# Mutating a minibinder against a PTS sugar transporter

A phenylalanine stands on a strand of the target, an aromatic ring among lysines, serines and an arginine. The target is PTS sugar transporter subunit IIABC from Mycoplasmopsis cynos, possibly just one domain of it, and the binder is a helical protein of 87 residues. All structures and binding changes here are computed, not measured.

Target sequence: MNKMKKKIEHKKNTIYQVDDLPFKISTLNSYLGVENYRVIDSKPSRLNIEIKDIAKVDLEKIKKLKGVSGIFVKSSTISIILGVYTNSVYQALNNNKRG

Starting binder: QSNLSKEEIIRFVDSLLEFIRSVFEEVMKLLEEGLSKNEAIRIFYSVMDIVFRRIEEKGVNDPELEERILDSFDDRFEEIIKRVNNQ

Co-folded model of the target and the binder:
């Protein structure tokens, strides 16, 4: 088996995030509400999401998703604490918004 | 209903911020001594998990104070990445 030495920037060796999702993204999408949210950004500590109607968000079910350590609500913004999964969920939500 | 006074919540948050500061001072020293990048990031997320479990157990629900904790973690992560990228 031949391992090719790639011209790798430090990013591959310093990737802080796991590529795999801890749950199906369609599950999170349904808990947030279809067309009920806008992904704001992804920070090291959290995934920030703007919510149109907080009453449509199932906060308890989101808190129980694998990989979620917490969820915080401030005004119309929720922050989901996803640890190593933060970027993969961020990317998946942005791709899934086309639905 | 929370039984904590505002003073008690502030002291709790301050203790968490000091814990975070202390741990990450140690992580920065270890990075200079050869701690791997992956290990530093694993420690970062482990400390986050500990802190947010403590917040949940304490029943603190103060978005402004919780945001201070999150901001502290974001700042510490930037320090780690900056150190790692300068090698």
């Amino acid at each position: 088996m031949n391992k090719m030495k790639k011209k790798i920037e430090h990013k591959k060796n310093t990737i802080y995030q796991v590529d795999d999702l801890p749950f199906k993204i369609s599950t999170l999408n349904s808990y947030l509400g279809v067309e009920n949210y806008r992904v704001i950004d992804s920070k090291p500590s959290r995934l920030n999401i703007e919510i149109k109607d907080i009453a449509k968000v199932d906060l308890e079910k989101i808190k129980k998703l694998k990989g979620v350590s917490g969820i915080f609500v401030k005004s119309s913004t929720i922050s989901i604490i996803l640890g190593v999964y933060t970027n993969s969920v961020y990317q998946a939500l942005n791709n899934n918004k086309r639905g | 209903q929370s039984n904590l006074s505002k003073e008690e919540i502030i002291r709790f948050v301050d203790s968490l911020l000091e814990f975070i500061r202390s741990v990450f001072e140690e992580v920065m020293k270890l990075l200079e001594e050869g701690l791997s990048k992956n290990e530093a990031i694993r420690i970062f997320y482990s400390v986050m998990d500990i802190v947010f479990r403590r917040i949940e157990e304490k029943g603190v629900n103060d978005p402004e104070l919780e945001e201070r904790i999150l901001d502290s973690f974001d700042d510490r992560f930037e320090e780690i990445i900056k150190r790692v990228n300068n090698q």

The binder presents its second and third helices to the target's strands and loops. Each mutant is made from the running best, initially the starting binder, and compared with it. Residues belong to the binder unless labelled as the target's.

## Alanine in place of Glu56 and Asp71, tyrosine in place of Asp74

Q: Glu56 pairs with target Lys63, and both aspartates with target Arg46. Asp74 also hydrogen-bonds to target Ser45. What follows from removing these acids?

A: The mutant underperforms in silico and has no reliable pose. Lost charge pairing is a plausible cause.

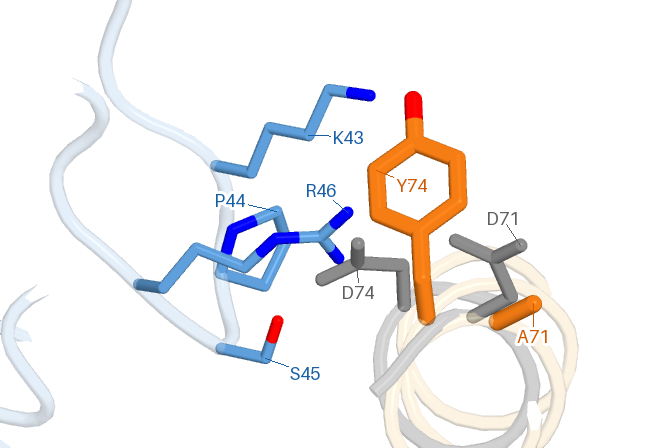
Tyr74 and Ala71 overlaid on the earlier pose near target Ser45 and Arg46, with old side chains gray, new ones orange and target residues blue. In every panel, a dashed line is a polar contact in that particular model; the text follows the consensus of the predictions, so the two can differ.

## Threonine in place of Asp49, glutamate in place of Pro63, tryptophan in place of Asp74

Q: Asp49 hydrogen-bonds to target Ser69, Pro63 rests against target Lys74, and Asp74 engages the target's Lys43–Arg46 stretch. How does this mutant fare?

A: It is predicted to bind far worse, with its placement uncertain. A bulky indole probably cannot reproduce the aspartate's polar bonds.

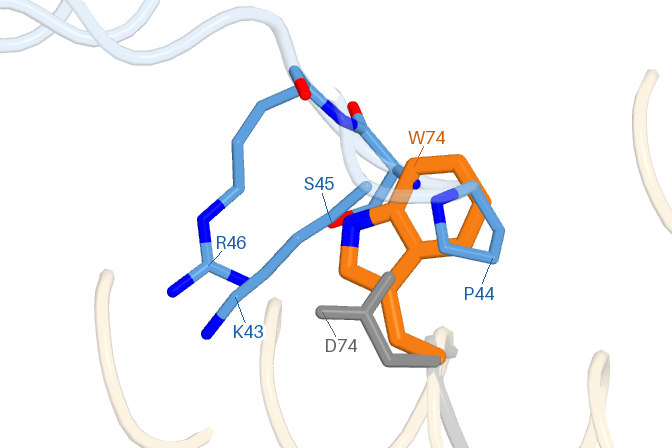
Trp74 overlaid on the earlier pose beside target Lys43 through Arg46.

## Serine in place of Tyr45, tryptophan in place of Leu70, threonine in place of Val84

Q: Tyr45 hydrogen-bonds to target Gln17 and the backbone of target Pro44. Leu70 lies against target Ser45 and Arg46, while Val84 has no steady partner. What does resizing them do?

A: The predicted effect is negative, and no clear pose emerges. Serine may fall short of the tyrosine's partners, or tryptophan may crowd the interface.

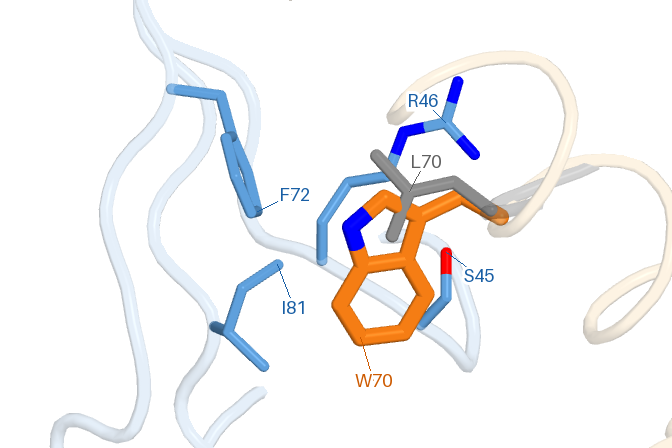
Trp70 overlaid on the earlier pose near target Arg46, Phe72 and Ile81.

## Arginine in place of Lys37 and Gln87, tryptophan in place of Phe77

Q: Lys37 grazes target His10, Phe77 leans on target Pro44, and Gln87 has no lasting contact. Do larger side chains matter here?

A: The set is predicted to be harmless but no gain, so it is not kept. Trp77 still meets target Pro44, Arg37 brushes target Tyr16, and Arg87 stays free. Either aromatic ring seems to suit the proline.

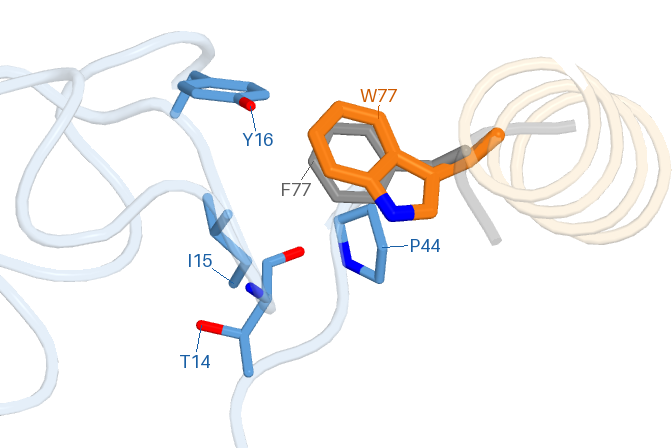
Trp77 with target Pro44 and Tyr16.

## Isoleucine in place of Phe52 and Glu67, phenylalanine in place of Asp71

Q: Phe52 sits against target Phe72 and Ile81. Glu67 and Asp71 form salt bridges with target Lys74 and Arg46. What does a more hydrophobic face do?

A: It underperforms badly in silico, and its position is unresolved. Nonpolar replacements presumably leave the target's positive charges uncompensated.

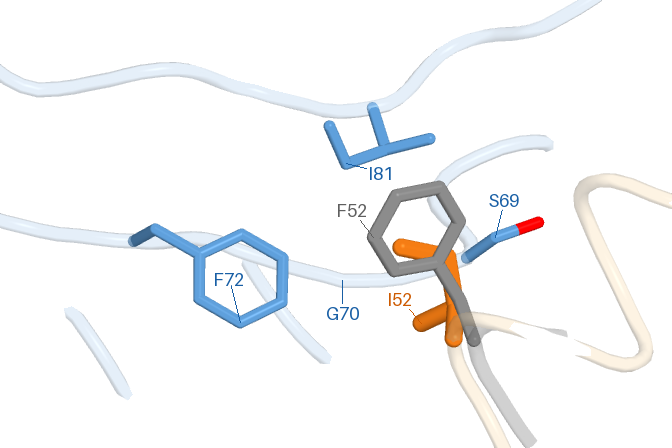
Ile52 near target Phe72 and Ile81.

## Isoleucine in place of Leu70 and Asp74, leucine in place of Gln87

Q: Leu70 and Asp74 both meet target Ser45 and Arg46, while Gln87 has no steady partner. What is expected?

A: These mutations are predicted to be very harmful, leaving no dependable pose. Isoleucine cannot make the aspartate's side-chain bonds, and its early branch may fit differently from leucine.

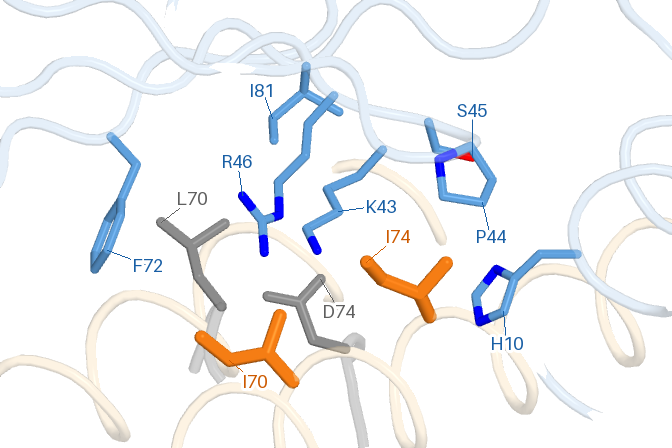
Ile74 and Ile70 near target Ser45 and Arg46.

## Glutamine in place of Glu56, aspartate in place of Leu70, glutamate in place of Asp74

Q: Glu56 pairs with target Lys63, and Leu70 and Asp74 flank target Arg46. How does rearranging the acids turn out?

A: The predicted effect is strongly negative, with no settled pose. Being near an arginine may not repay the cost of burying a charge at position 70, although the other mutations could be responsible.

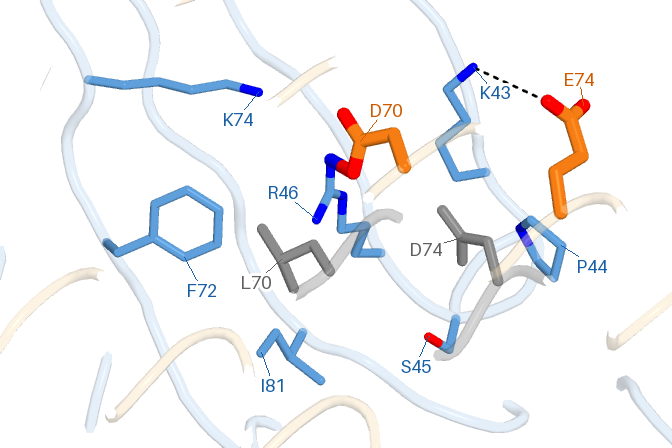
Glu74 and Asp70 near target Ser45, Arg46 and Phe72.

## Tyrosine in place of Phe44 and Phe52, arginine in place of Phe77

Q: Phe44 skims target Pro44, Phe77 rests on it, and Phe52 meets target Phe72 and Ile81. What if all become more polar?

A: Much worse binding is predicted, and the docking is doubtful. The hydroxyls may lack partners, and arginine adds positive charge beside an already basic site.

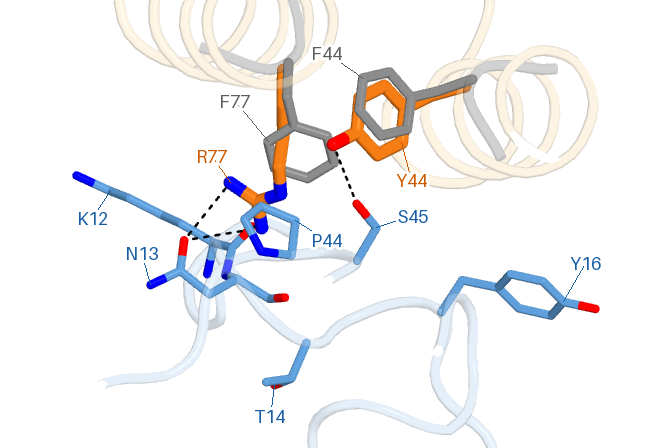
Arg77 and Tyr44 near target Tyr16 and Pro44.

## Tryptophan in place of Phe52, histidine in place of Phe73, glutamate in place of Asp74

Q: Phe52 contacts target Phe72 and Ile81, Phe73 grazes target Ser45, and Asp74 bonds to that serine and target Arg46. What happens with the charge retained?

A: The mutant underperforms by a wide margin in silico and cannot be placed reliably. Glutamate's extra carbon may misalign the carboxylate, or either new ring may fit poorly.

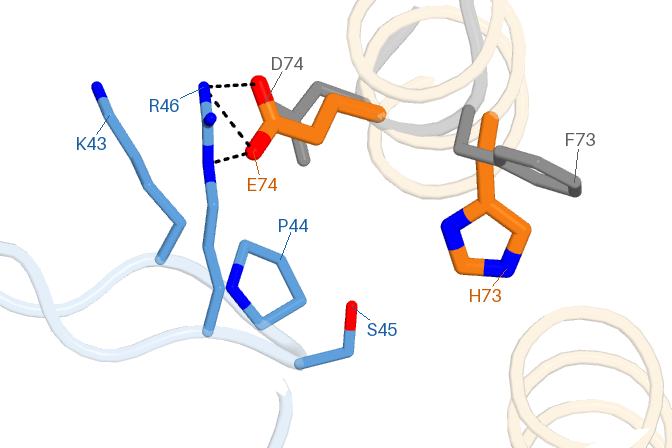
Glu74 and His73 beside target Lys43 through Arg46.

## Leucine in place of Ile41 and Glu67, arginine in place of Glu66

Q: Ile41 touches target Ile15 and Tyr16, Glu66 lies on target Phe72, and Glu67 pairs with target Lys74. Which way does the prediction move?

A: The predicted effect is sharply negative, and the pose is uncertain. Trading Glu67 away while adding an arginine probably disfavors the approach to target Lys74.

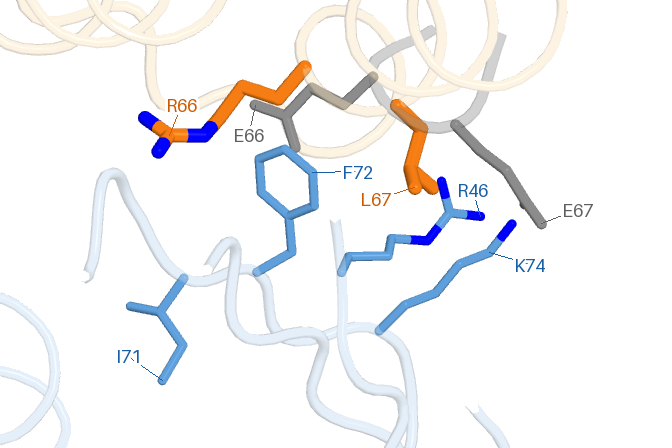
Leu67 and Arg66 near target Phe72 and Lys74.

## Asparagine in place of Glu67 and Leu70, glycine in place of Asn85

Q: Glu67 pairs with target Lys74, Leu70 meets target Ser45 and Arg46, and Asn85 has no regular partner. How do small neutral residues compare?

A: They are predicted to be very harmful, and no convincing complex forms. Asparagine offers neither charge nor much nonpolar surface, and glycine may loosen the helix end.

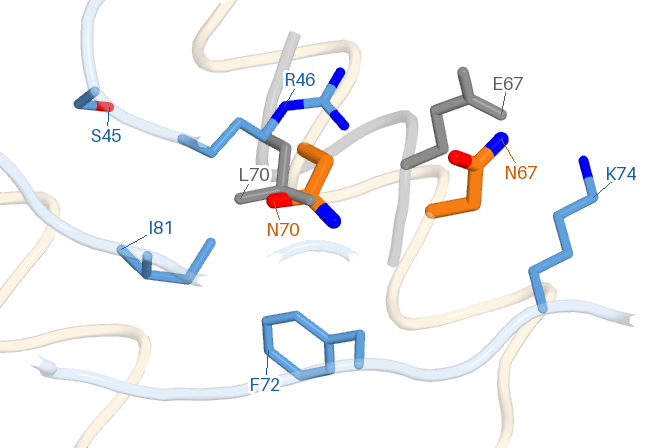
Asn70 and Asn67 near target Arg46, Phe72 and Lys74.

## Asparagine in place of Leu70, glutamate in place of Phe77

Q: Leu70 lies against target Ser45 and Arg46, and Phe77 against target Pro44. What do polar replacements do with Glu67 intact?

A: The mutant is predicted to bind far worse, again without a trustworthy pose. Both mutations remove hydrophobic packing, which likely matters even on this charged surface.

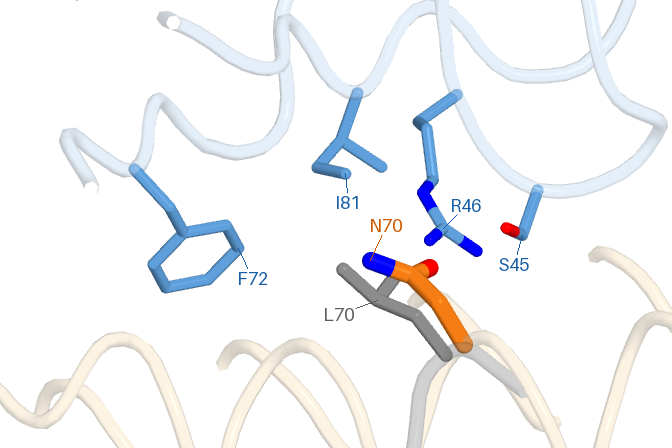
Asn70 overlaid on the earlier pose near target Ser45, Arg46 and Phe72.

## Leucine in place of Asp49, tyrosine in place of Phe73, glutamine in place of Asp74

Q: Asp49 hydrogen-bonds to target Ser69, Phe73 skims target Ser45, and Asp74 bonds to target Ser45 and Arg46. What is the result?

A: It underperforms heavily in silico, with no firm placement. Glutamine cannot form a salt bridge and leucine's side chain cannot hydrogen-bond; either loss could contribute.

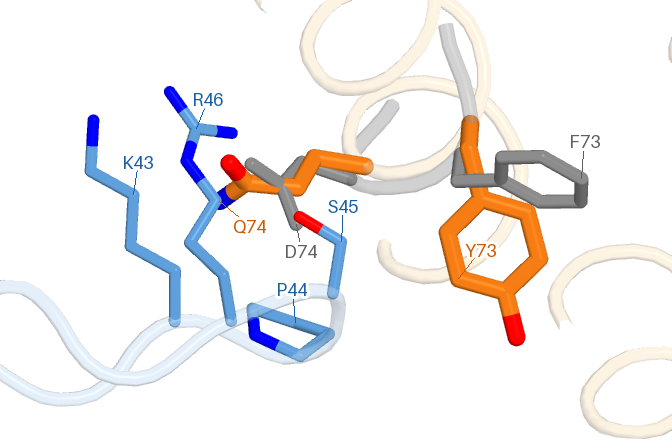
Gln74 and Tyr73 overlaid on the earlier pose beside target Ser45 and Arg46.

## Glutamate in place of Asn38, methionine in place of Phe52, arginine in place of Ile81

Q: Asn38 brushes target Thr14 and Ile15, and Phe52 meets target Phe72 and Ile81. The binder's own Ile81 has no steady target contact. How does this combination do?

A: It is predicted to bind far better and becomes the running best. Glu38 rests on target Tyr16, Met52 keeps the ring's partners and adds target Ser69, and Arg81 stays free. A flexible, unbranched chain may fit better at position 52, though no mutation is tested alone.

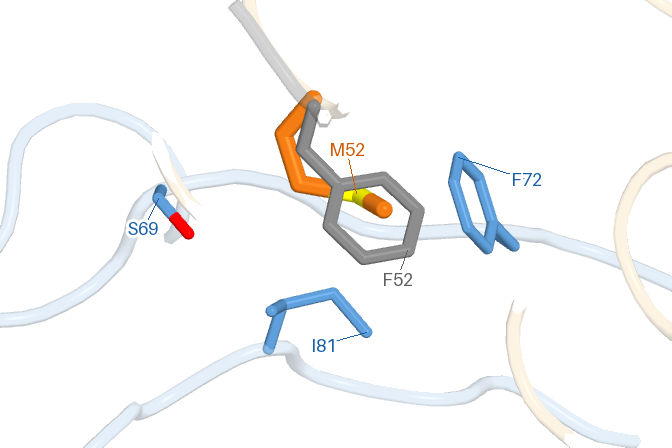
Met52 with target Ser69, Phe72 and Ile81.

## Glycine in place of Lys37, aspartate in place of Glu64, leucine in place of Glu66

Q: Lys37 and Glu64 have no steady partners in the running best, and Glu66 lies on target Phe72. What changes?

A: The mutant outperforms in silico, and all three mutations carry forward. Asp64 forms a salt bridge with target Lys74, Leu66 covers target Phe72, and Gly37 grazes target Tyr16. The pose shifts: Pro63 and Glu67 reach target Phe72 as Met52 leaves it, and Glu38 leaves target Tyr16. A nonpolar partner for the ring and another acid for the lysine plausibly both help.

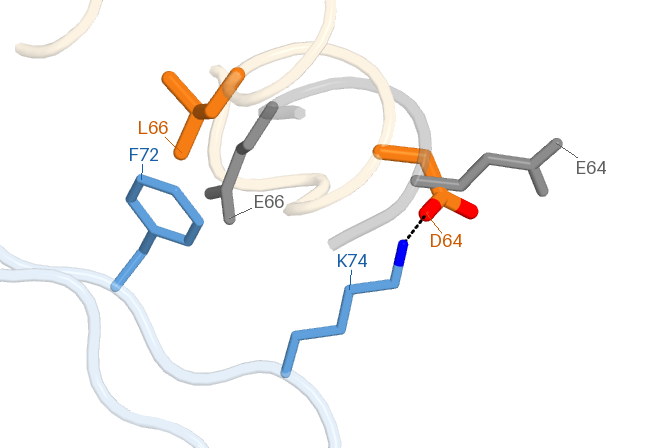
Leu66 and Asp64 with target Phe72 and Lys74.

## Serine in place of Leu70, histidine in place of Asp74

Q: Leu70 now contacts target Arg46, Phe72 and Ile81, while Asp74 still bonds to target Ser45 and Arg46. Can other hydrogen-bonding residues serve?

A: The predicted effect is strongly negative. Ser70 hydrogen-bonds to target Arg46 but misses target Ile81. His74 keeps the bond to the backbone of target Ser45 but loses the one to its side chain, along with the salt bridge. The new hydrogen bond apparently cannot cover these losses.

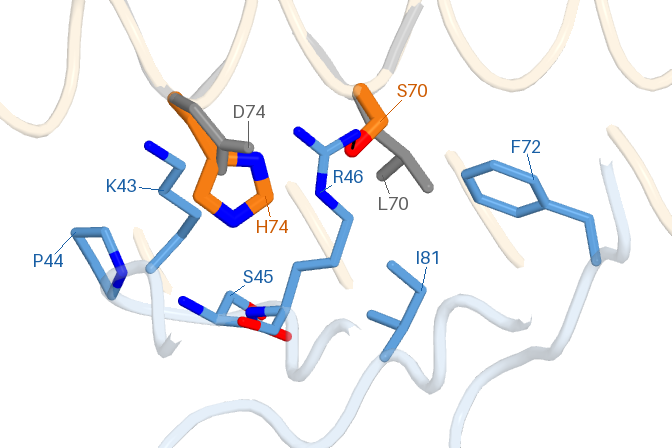
His74 and Ser70 near target Ser45, Arg46 and Ile81, with the old binder overlaid on the new pose.

## Alanine in place of Gly34, valine in place of Asp74, leucine in place of Glu78

Q: Gly34, in a loop, skims target Asn2 and Lys3. Asp74 and Glu78 touch target Pro44, with Asp74 also bonding to target Ser45 and Arg46. Do nonpolar residues suit these spots?

A: They are predicted to be very harmful, and the pose becomes unreliable. As with every replacement for Asp74, losing the short carboxylate is a likely factor.

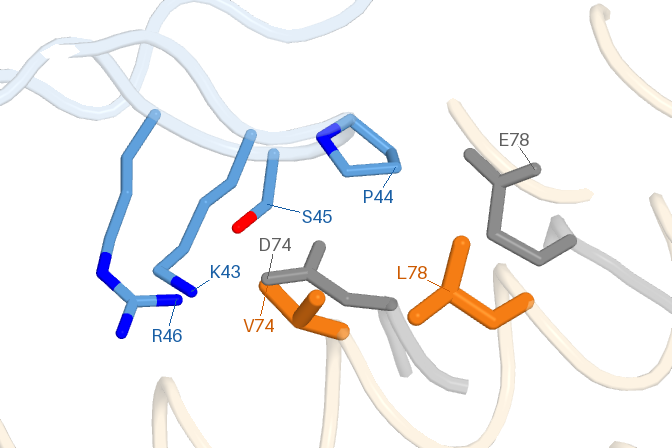
Val74 and Leu78 overlaid on the earlier pose near target Pro44 and Arg46.

## Glutamine in place of Met48, glutamate in place of Asn61

Q: Met48 rests against target Ser45, Ile81 and Gly83, and Asn61 sits in a loop without a steady partner. What does added polarity do?

A: The pair is predicted to be helpful and enters the running best. Gln48 keeps target Ser45 and Ile81, while Glu61 remains free. Glu38 regains target Tyr16 and Leu70 regains target Ser45, but Glu78 leaves target Pro44. These contacts do not clearly explain the gain; extra negative charge may suit the basic target.

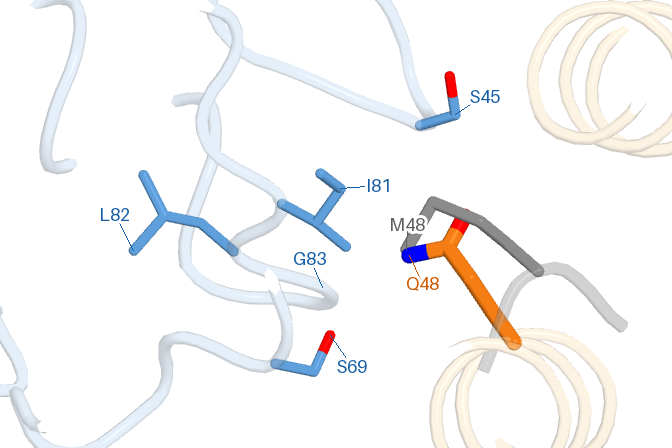
Gln48 near target Ser45, Ile81 and Gly83.

## Histidine in place of Met52, glutamine in place of Pro63, tyrosine in place of Val84

Q: Met52 meets target Ser69 and Ile81, Pro63 meets target Phe72 and Lys74, and Val84 now touches target Tyr16. How do polar substitutes fare?

A: The mutant is predicted to bind much worse and is dropped. His52 adds contact with target Phe72, Gln63 trades its packing for a hydrogen bond to the backbone of target Val73, and Tyr84 leaves target Tyr16. Leu70 also loses target Ser45 and Ile81. Weakened nonpolar packing probably outweighs the new contacts.

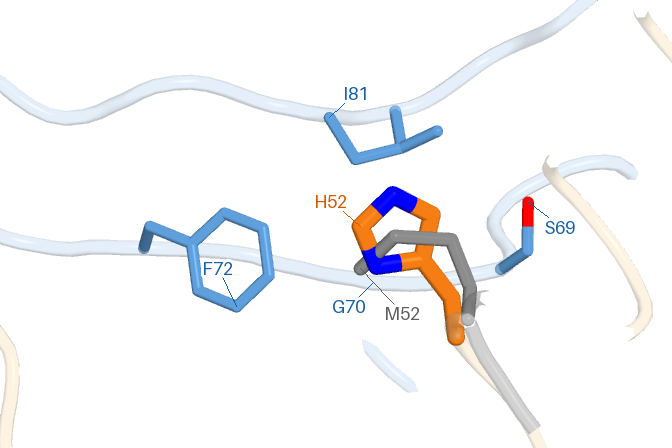
His52 with target Ser69, Phe72 and Ile81.

## The final design

The best design overall carries Gly37, Glu38, Gln48, Met52, Glu61, Asp64, Leu66 and Arg81. It is predicted to bind far better than the start, with a confidently modelled interface.

Final binder: QSNLSKEEIIRFVDSLLEFIRSVFEEVMKLLEEGLSGEEAIRIFYSVQDIVMRRIEEKGVEDPDLLERILDSFDDRFEEIRKRVNNQ

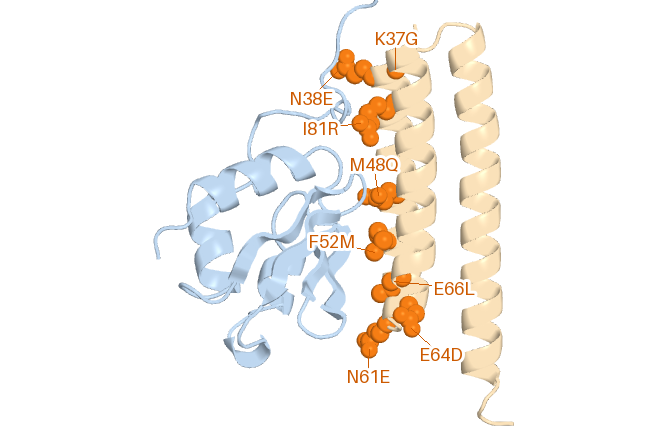
The final complex, with the target pale blue, the binder pale orange and side chains that differ from the start as orange spheres.

## What this target wants

The predictions favor acids facing the target's basic residues: Asp71 and Asp74 at target Arg46, Asp64 and Glu67 at target Lys74, and Glu56 at target Lys63. Asp74 also hydrogen-bonds to target Ser45, and every mutant replacing it underperforms, even with glutamate.

They also favor moderately sized nonpolar side chains around target Phe72 and Ile81, supplied by Met52, Pro63, Leu66 and Leu70, and an aromatic residue at position 77 against target Pro44. Ile41 and Val84 cover target Tyr16, Tyr45 hydrogen-bonds to target Gln17, and Asp49 to target Ser69.

The predictions argue against removing the paired acids, replacing Leu70, or putting polar rings at position 52. Because mutations always come in groups, these preferences are inferences from combinations.